Interviewer: How does a minibinder grip a surface where exposed strand edges want backbone hydrogen bonds, while charged loops lie beside aromatic side chains? That is the problem posed by this DUF4279 domain-containing protein from Paenibacillaceae.

The target sequence is: MEKTNAKVYFSIHGEEFPIERISNGLQLQSTHEHVKGEEIRRKPNSNVTYTKTTHWKDTAWEIGTEYEETHDLDEQINQVIKQLEGKEEIINQICKTYNLECYFMLVIKINEGNTPAISINKDFIRMANNIGAEIHFDLYANPYKSEFDE

The starting binder is: RFRIYRLRLADGLSDLDDDDIDYIESQIKSVMDDDDVKIIVDEDDDNVYLLAKDSSGNLALFIAPLDRFR

Backbone model:
């Protein structure tokens, strides 16, 4: 049975830009990249059929954690923030040069009502503010695990 | 029996990676109490649709409305 888990990542995105410049400028390896207009490739799954192909609507360079079972997002947030420390000015320069935006994303998959602790501490606020990043949340709840679905 | 699964999606299917689909599949299998579920995924301007068929031929439609507030 899958427990409550979360993924935390930082994204630099825009229309079209040379993604390799992000990796080289930041001296960081992305965990995910995609390019506007490329077909979204799906892992083969014999149980799932898609009626149409879809394409990425923007270009993005992302660095983050895997999905991890968690009761508290602090460690995953800190893992991402630590990779960006000291790189704030470079991030701002790259985003200005290529007209890019950045954000942090917290993807939280809640099971059985086990909501994790989420803290937006001073270090997180400072990093986000220094690079002009918004903080976004995608919250998923499993409706059949709600006591109200009985 | 229909069961509606609500998922907030800004850009529809493009917001769902392979791990998200695996999660949704596992939830549908659990709701239908069947490990042999087949799912057809489609979308329009307003929703993502997941039509699931279990091993006995029972159908369930799951609808995830698009939320374009971001």
């Amino acid at each position: 049975m899958e427990k409550t888990n979360a993924k935390v990542y930082f994204s630099i995105h825009g229309e079209e830009f040379p993604i390799e410049r992000i990796s080289n400028g930041l001296q960081l390896q992305s965990t995910h990249e995609h390019v506007k207009g490329e077909e979204i490739r799906r892992k083969p799954n014999s149980n799932v059929t898609y009626t149409k192909t879809t394409h990425w609507k923007d270009t993005a360079w992302e660095i983050g954690t895997e999905y991890e079972e968690t009761h508290d997002l602090d460690e995953q947030i800190n893992q991402v923030i630590k990779q960006l420390e000291g790189k704030e000015e470079i991030i701002n320069q790259i985003c200005k040069t290529y007209n890019l935006e950045c954000y942090f994303m917290l993807v939280i998959k809640i099971n059985e009502g086990n909501t994790p602790a989420i803290s937006i501490n001073k270090d997180f606020i400072r990093m986000a503010n220094n690079i002009g990043a918004e903080i976004h949340f995608d919250l998923y709840a499993n409706p059949y695990k709600s006591e109200f679905d009985e | 029996r229909f069961r509606i699964y609500r998922l907030r999606l800004a850009d529809g299917l493009s917001d769902l990676d392979d791990d998200d689909i695996d999660y949704i599949e596992s939830q549908i299998k659990s709701v239908m109490d069947d490990d042999d579920v087949k799912i057809i995924v489609d979308e329009d301007d307003d929703n993502v649709y997941l039509l699931a068929k279990d091993s006995s031929g029972n159908l369930a439609l799951f609808i995830a409305p698009l939320d374009r507030f971001r």

Designer: All structures and outcomes here are computed, not measured, so real binding may differ. At the outset, the binder's second strand pairs with target residues Asn47 to Thr51, and its acidic helix meets target lysines.

Interviewer: What happens in round 1, with Tyr23Ala and Lys38Arg?

Designer: The pair comes out behind in the prediction, so the starting design remains the incumbent. Tyr23, on the binder's helix, rests against target Lys109, and Lys38, on its second strand, hydrogen-bonds to target Asn47. Alanine probably gives up useful surface, but the variant cannot be placed reliably, so its contacts are unknown.

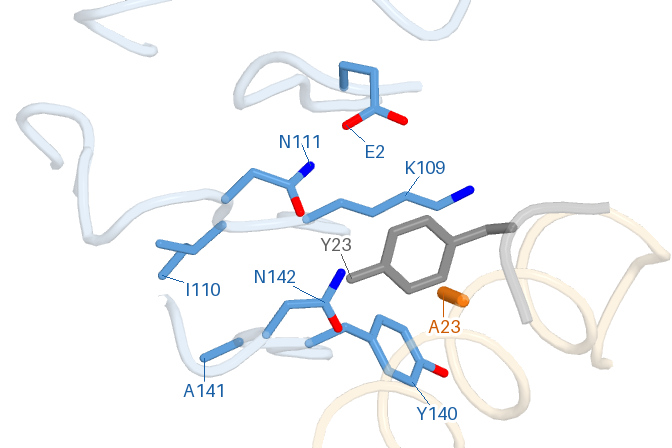
Tyr23Ala near target Lys109 and Tyr140, with the old side chain gray, the new one orange and target residues blue. In every panel, a dashed line is a polar contact in that particular model; only those that persist from model to model count as bonds in the text.

Interviewer: And Ser14Tyr with Ser30Glu?

Designer: That design comes out ahead in the prediction and becomes the incumbent. In the binder's loop, Ser14 only grazes the target, whereas Tyr14 lies against target Lys57, plausibly because a ring suits lysine's hydrocarbon stem. Helix position 30 has no stable contact either way. The binder also repositions, so tyrosine cannot take sole credit.

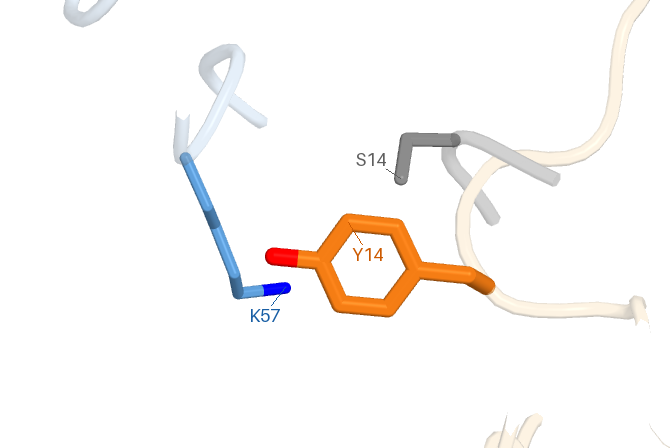
Ser14Tyr beside target Lys57, with the old binder laid onto the new pose.

Interviewer: Round 3 brings Ile21Met and Tyr23Lys, both in the helix.

Designer: Together they come out far ahead in the prediction, and both carry forward. Methionine keeps isoleucine's contact with target Val48. Tyrosine touches target Lys109 and Tyr140 and hydrogen-bonds to the target's Ile110 backbone; lysine keeps the Tyr140 contact and forms a salt bridge with target Asp138. That charge pairing may help, though the binder also moves, and its Tyr14 gains a backbone hydrogen bond to target Lys57.

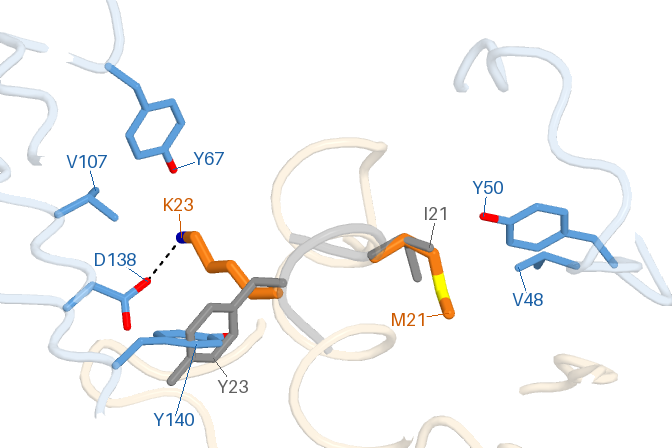
Tyr23Lys and Ile21Met near target Val48, Asp138 and Tyr140, with the old binder overlaid on the new pose.

Interviewer: How do Asp11Asn and Glu25Leu fare?

Designer: They come out far behind in the prediction. The binder's loop residue Asp11 sits against target Met105 and Asp138, while asparagine hardly engages that patch. On the helix, Glu25 hydrogen-bonds to target Asn45, which leucine's side chain cannot do. Either loss could matter.

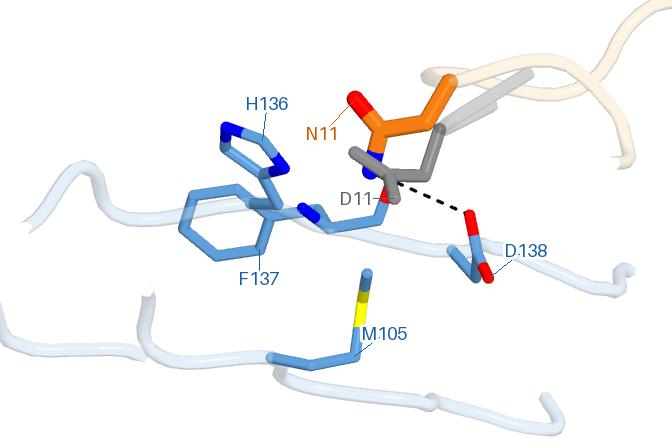
Asp11Asn near target Met105, His136 and Asp138.

Interviewer: What about Asp15His with Val41Thr?

Designer: In the prediction, this one comes out behind. Asp15, in the binder's loop, nestles among target Ile40, Trp56 and Lys57, forming a salt bridge with the lysine. Histidine retains only Trp56. On the second strand, threonine preserves valine's backbone pairing and its contact with target Tyr50, so the lost acid is the likelier cause.

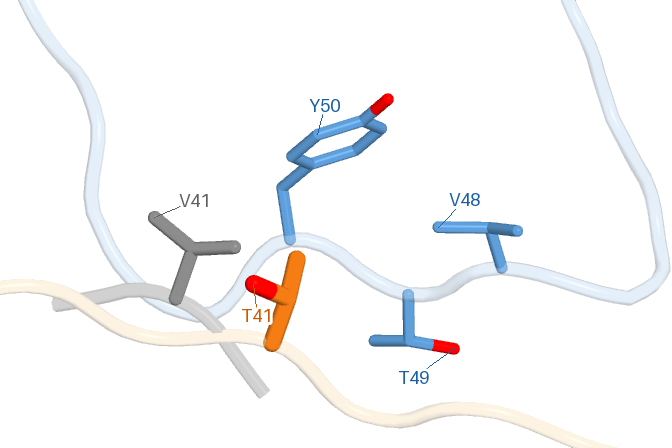
Val41Thr beside target Val48, Thr49 and Tyr50.

Interviewer: Round 6 makes the loop changes Leu9Arg and Leu16Ser.

Designer: The prediction puts them far behind the incumbent. Binder Leu9 leans on target Tyr140, while arginine meets target Asp138 instead. Binder Leu16 has a backbone hydrogen bond to target Arg42, which disappears with serine. Since serine has the same backbone, the loss suggests a displaced loop.

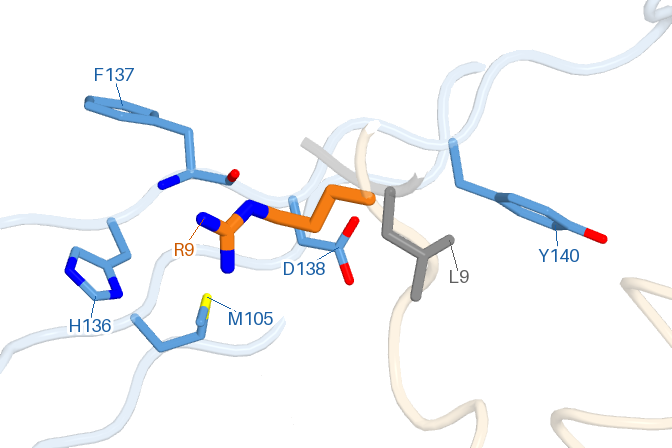
Leu9Arg near target Asp138 and Tyr140.

Interviewer: And Ile39Val alone?

Designer: It comes out about level in the prediction, and the incumbent keeps isoleucine. Both residues pair the binder's second strand with target Asn47 and Thr49 through the backbone. Both are also beta-branched and well suited to strands, which may explain the tolerance.

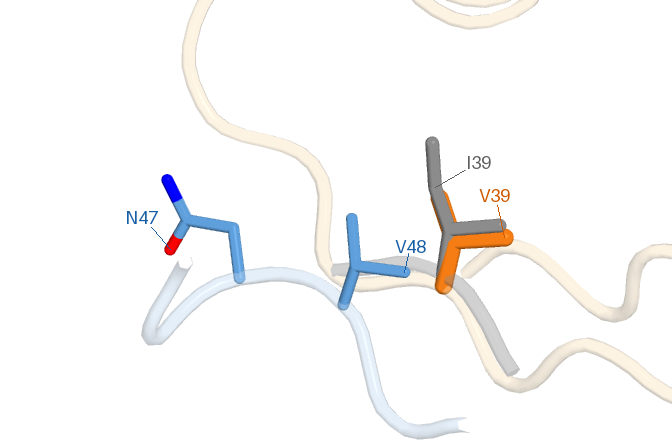
Ile39Val beside target Asn47 and Val48.

Interviewer: What follows from Tyr14Pro and Glu30Ser?

Designer: They come out behind in the prediction. Proline, lacking both an aromatic ring and a backbone NH, loses tyrosine's backbone hydrogen bond to target Lys57 and its close fit against that residue and target Asp58. Binder Glu30 touches target Pro143 in the incumbent, and serine scarcely reaches it, so both changes may contribute.

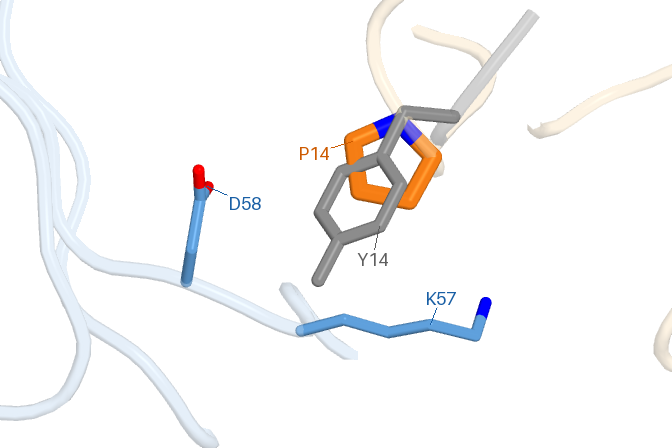
Tyr14Pro beside target Lys57 and Asp58.

Interviewer: Round 9 combines Ala10Phe and Asp42Gly.

Designer: This combination lands far behind in the prediction. Ala10, in the binder's loop, sits against target Asp138 with a backbone hydrogen bond; phenylalanine finds no lasting contact, perhaps being too bulky. On the second strand, glycine gives up Asp42's hydrogen bond to target Thr51 and salt bridge with target Lys52, and may loosen the strand too.

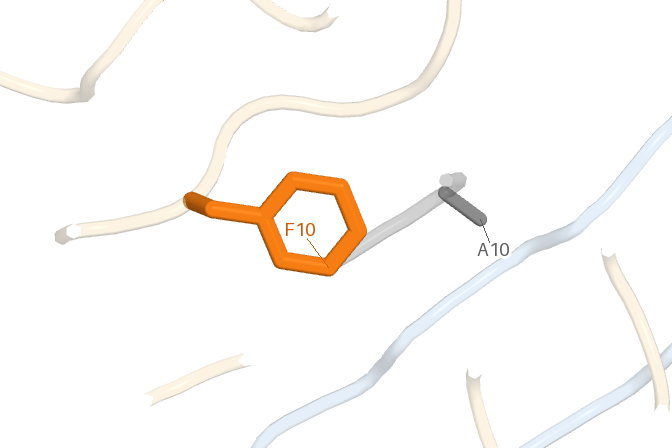
Ala10Phe, with the old binder overlaid on the new pose and no target residue close enough to draw.

Interviewer: How about Asp15Glu and Asp17Gln?

Designer: They come out far behind in the prediction. Glutamate keeps the charge at loop position 15, yet loses the salt bridge and hydrogen bond to target Lys57, suggesting that length matters there. Glutamine also loses Asp17's contact with target Trp56, so the cause cannot be isolated.

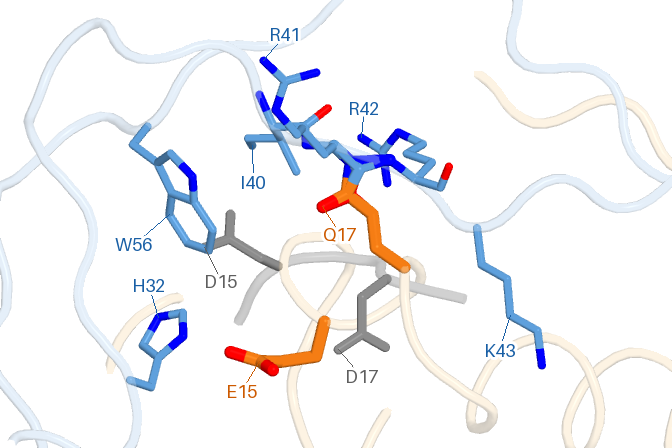
Asp15Glu and Asp17Gln near target Arg42 and Trp56, with the old binder overlaid on the new pose.

Interviewer: And Asp19Leu with Asp20Leu, on the helix?

Designer: The prediction has that pair far behind. Binder Asp19 forms a salt bridge with target Lys7 and a hydrogen bond with target Tyr67; leucine merely touches the tyrosine. Position 20, previously without a stable partner, gains contact with target Tyr140. The added nonpolar contact apparently does not repay the lost polar ones.

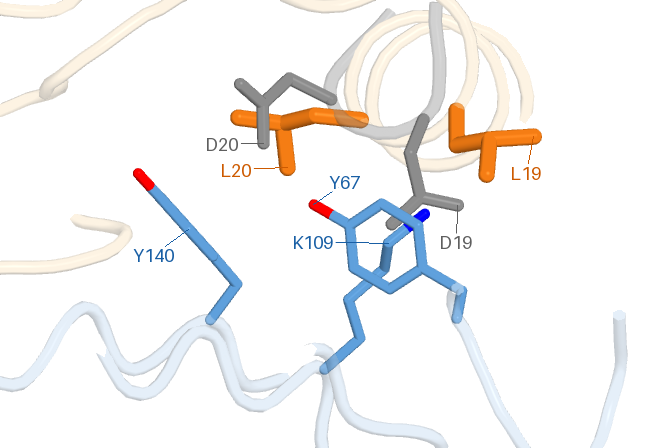
Asp19Leu and Asp20Leu near target Tyr67, Lys109 and Tyr140, with the old binder overlaid on the new pose.

Interviewer: Round 12 pairs Glu25Leu with Ile39Tyr.

Designer: It comes out far behind in the prediction. Tyrosine preserves the strand pairing and adds contact with target Val48, while leucine again forfeits the hydrogen bond to target Asn45. Both designs carrying Glu25Leu fall far back, which casts suspicion on it, although neither isolates it.

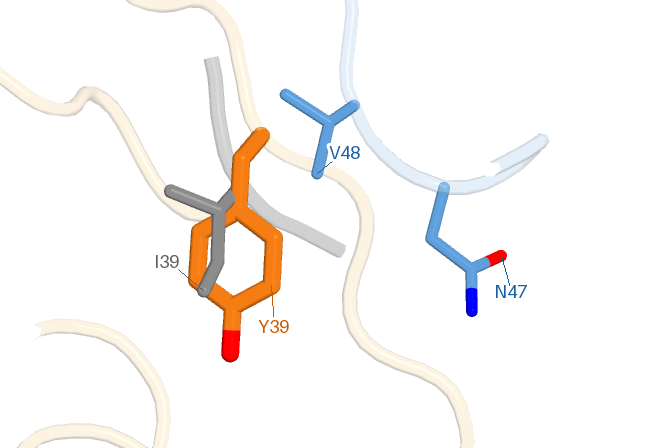
Ile39Tyr beside target Asn47 and Val48.

Interviewer: What do Asp17Phe and Val41Ile do?

Designer: They leave the design far behind in the prediction. In the incumbent, Asp17 touches target Trp56, and Val41 pairs with target Thr49 and Thr51 while resting on target Tyr50. Larger side chains might crowd these places, but without a dependable model of the complex, contacts cannot explain the result.

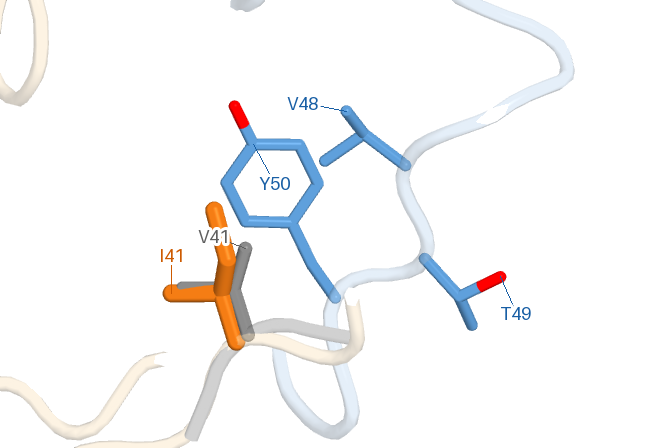
Val41Ile near target Val48, Thr49 and Tyr50.

Interviewer: And Met21Ile with Ile39Gln?

Designer: That variant comes out far behind in the prediction. It undoes the helix methionine that touches target Val48 and puts a polar side chain where the binder pairs with target Asn47 and Thr49. Weaker nonpolar support for the strand is possible, but again no trustworthy placement emerges.

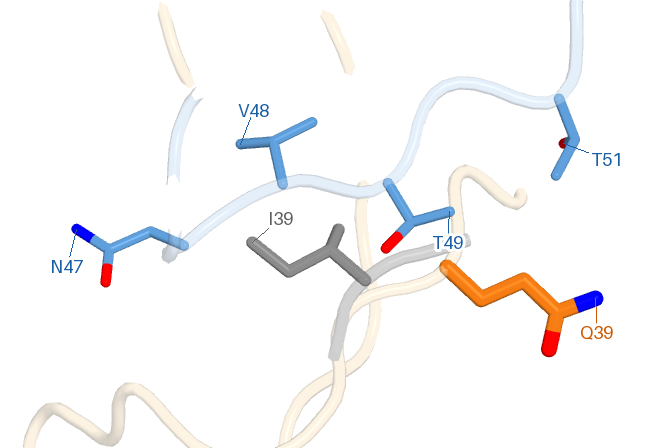
Ile39Gln near target Asn47, Val48 and Thr49.

Interviewer: Round 15 is Lys38Asn alone.

Designer: It comes out ahead in the prediction and becomes the incumbent. Lysine hydrogen-bonds to target Asn47, whereas asparagine only brushes that residue and target Ser46, so local contacts do not explain the gain. The binder resettles, pairing its Phe2 backbone with target Asp149 and laying its Arg3 against target Glu147 and Phe148. These may outweigh losses elsewhere, including binder Ala10's contact with target Asp138 and binder Tyr14's backbone bond to target Lys57.

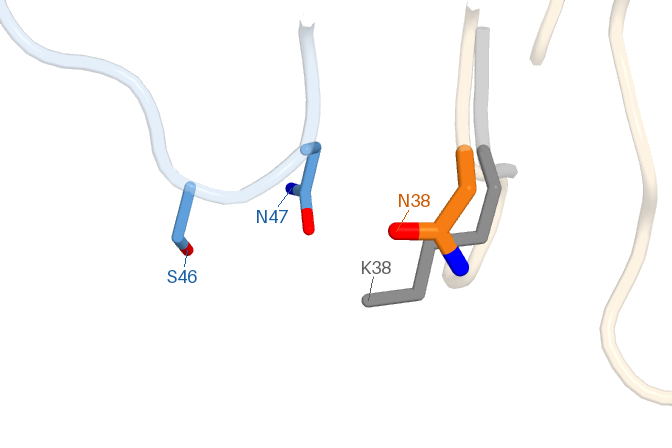
Lys38Asn beside target Ser46 and Asn47, with the old binder overlaid on the new pose.

Interviewer: And Asp42Leu?

Designer: In the prediction it comes out far behind, so aspartate stays. Leucine still touches target Thr51 but loses the hydrogen bond to it and the salt bridge with target Lys52. The binder moves, and its Phe2 and Arg3 lose their new contacts. This lone change suggests that the acid holds the strand's end in position, consistent with the glycine round.

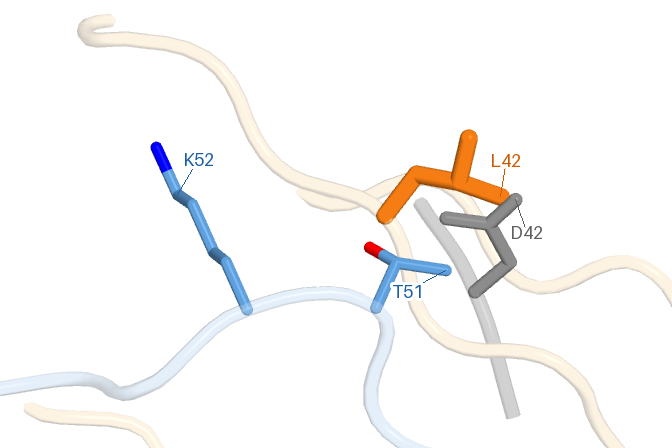
Asp42Leu beside target Thr51 and Lys52.

Interviewer: Which design is best overall?

Designer: The one from round 15, which carries Ser14Tyr, Ile21Met, Tyr23Lys, Ser30Glu and Lys38Asn. It comes out far ahead of the start in the prediction, with a confidently modelled interface.

Its sequence is: RFRIYRLRLADGLYDLDDDDMDKIESQIKEVMDDDDVNIIVDEDDDNVYLLAKDSSGNLALFIAPLDRFR

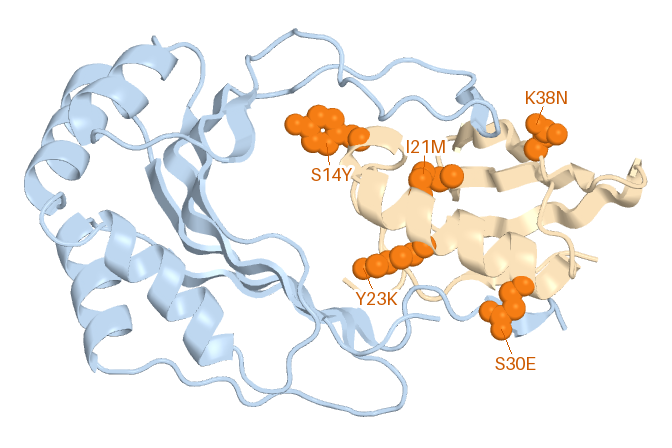
The final complex, with the target pale blue, the binder pale orange and side chains that differ from the start as orange spheres.

Interviewer: So what does this target want from a binder?

Designer: The predictions favor backbone pairing along separate target edges. Binder Ile39 and Val41 pair along target Asn47 to Thr51, and the binder's N-terminal stretch follows target Pro143 to Asp149. Nonpolar side chains back the first edge: isoleucine or valine at binder position 39, valine at 41, and methionine at 21 against target Val48 and Tyr50.

Around that, they favor an aromatic residue at binder position 14, against target Trp56 and Lys57, and lysine at 23, which ends up by target Asn5 and Tyr144 without its earlier salt bridge. They also favor well-placed acids, most clearly binder Asp42 facing target Thr51 and Lys52. Paired changes give less certain support to binder Asp15, Asp19 and Glu25.

The predictions argue against trading those acids for nonpolar side chains and, more tentatively, against proline at binder position 14 or bulky rings at 10 and 17.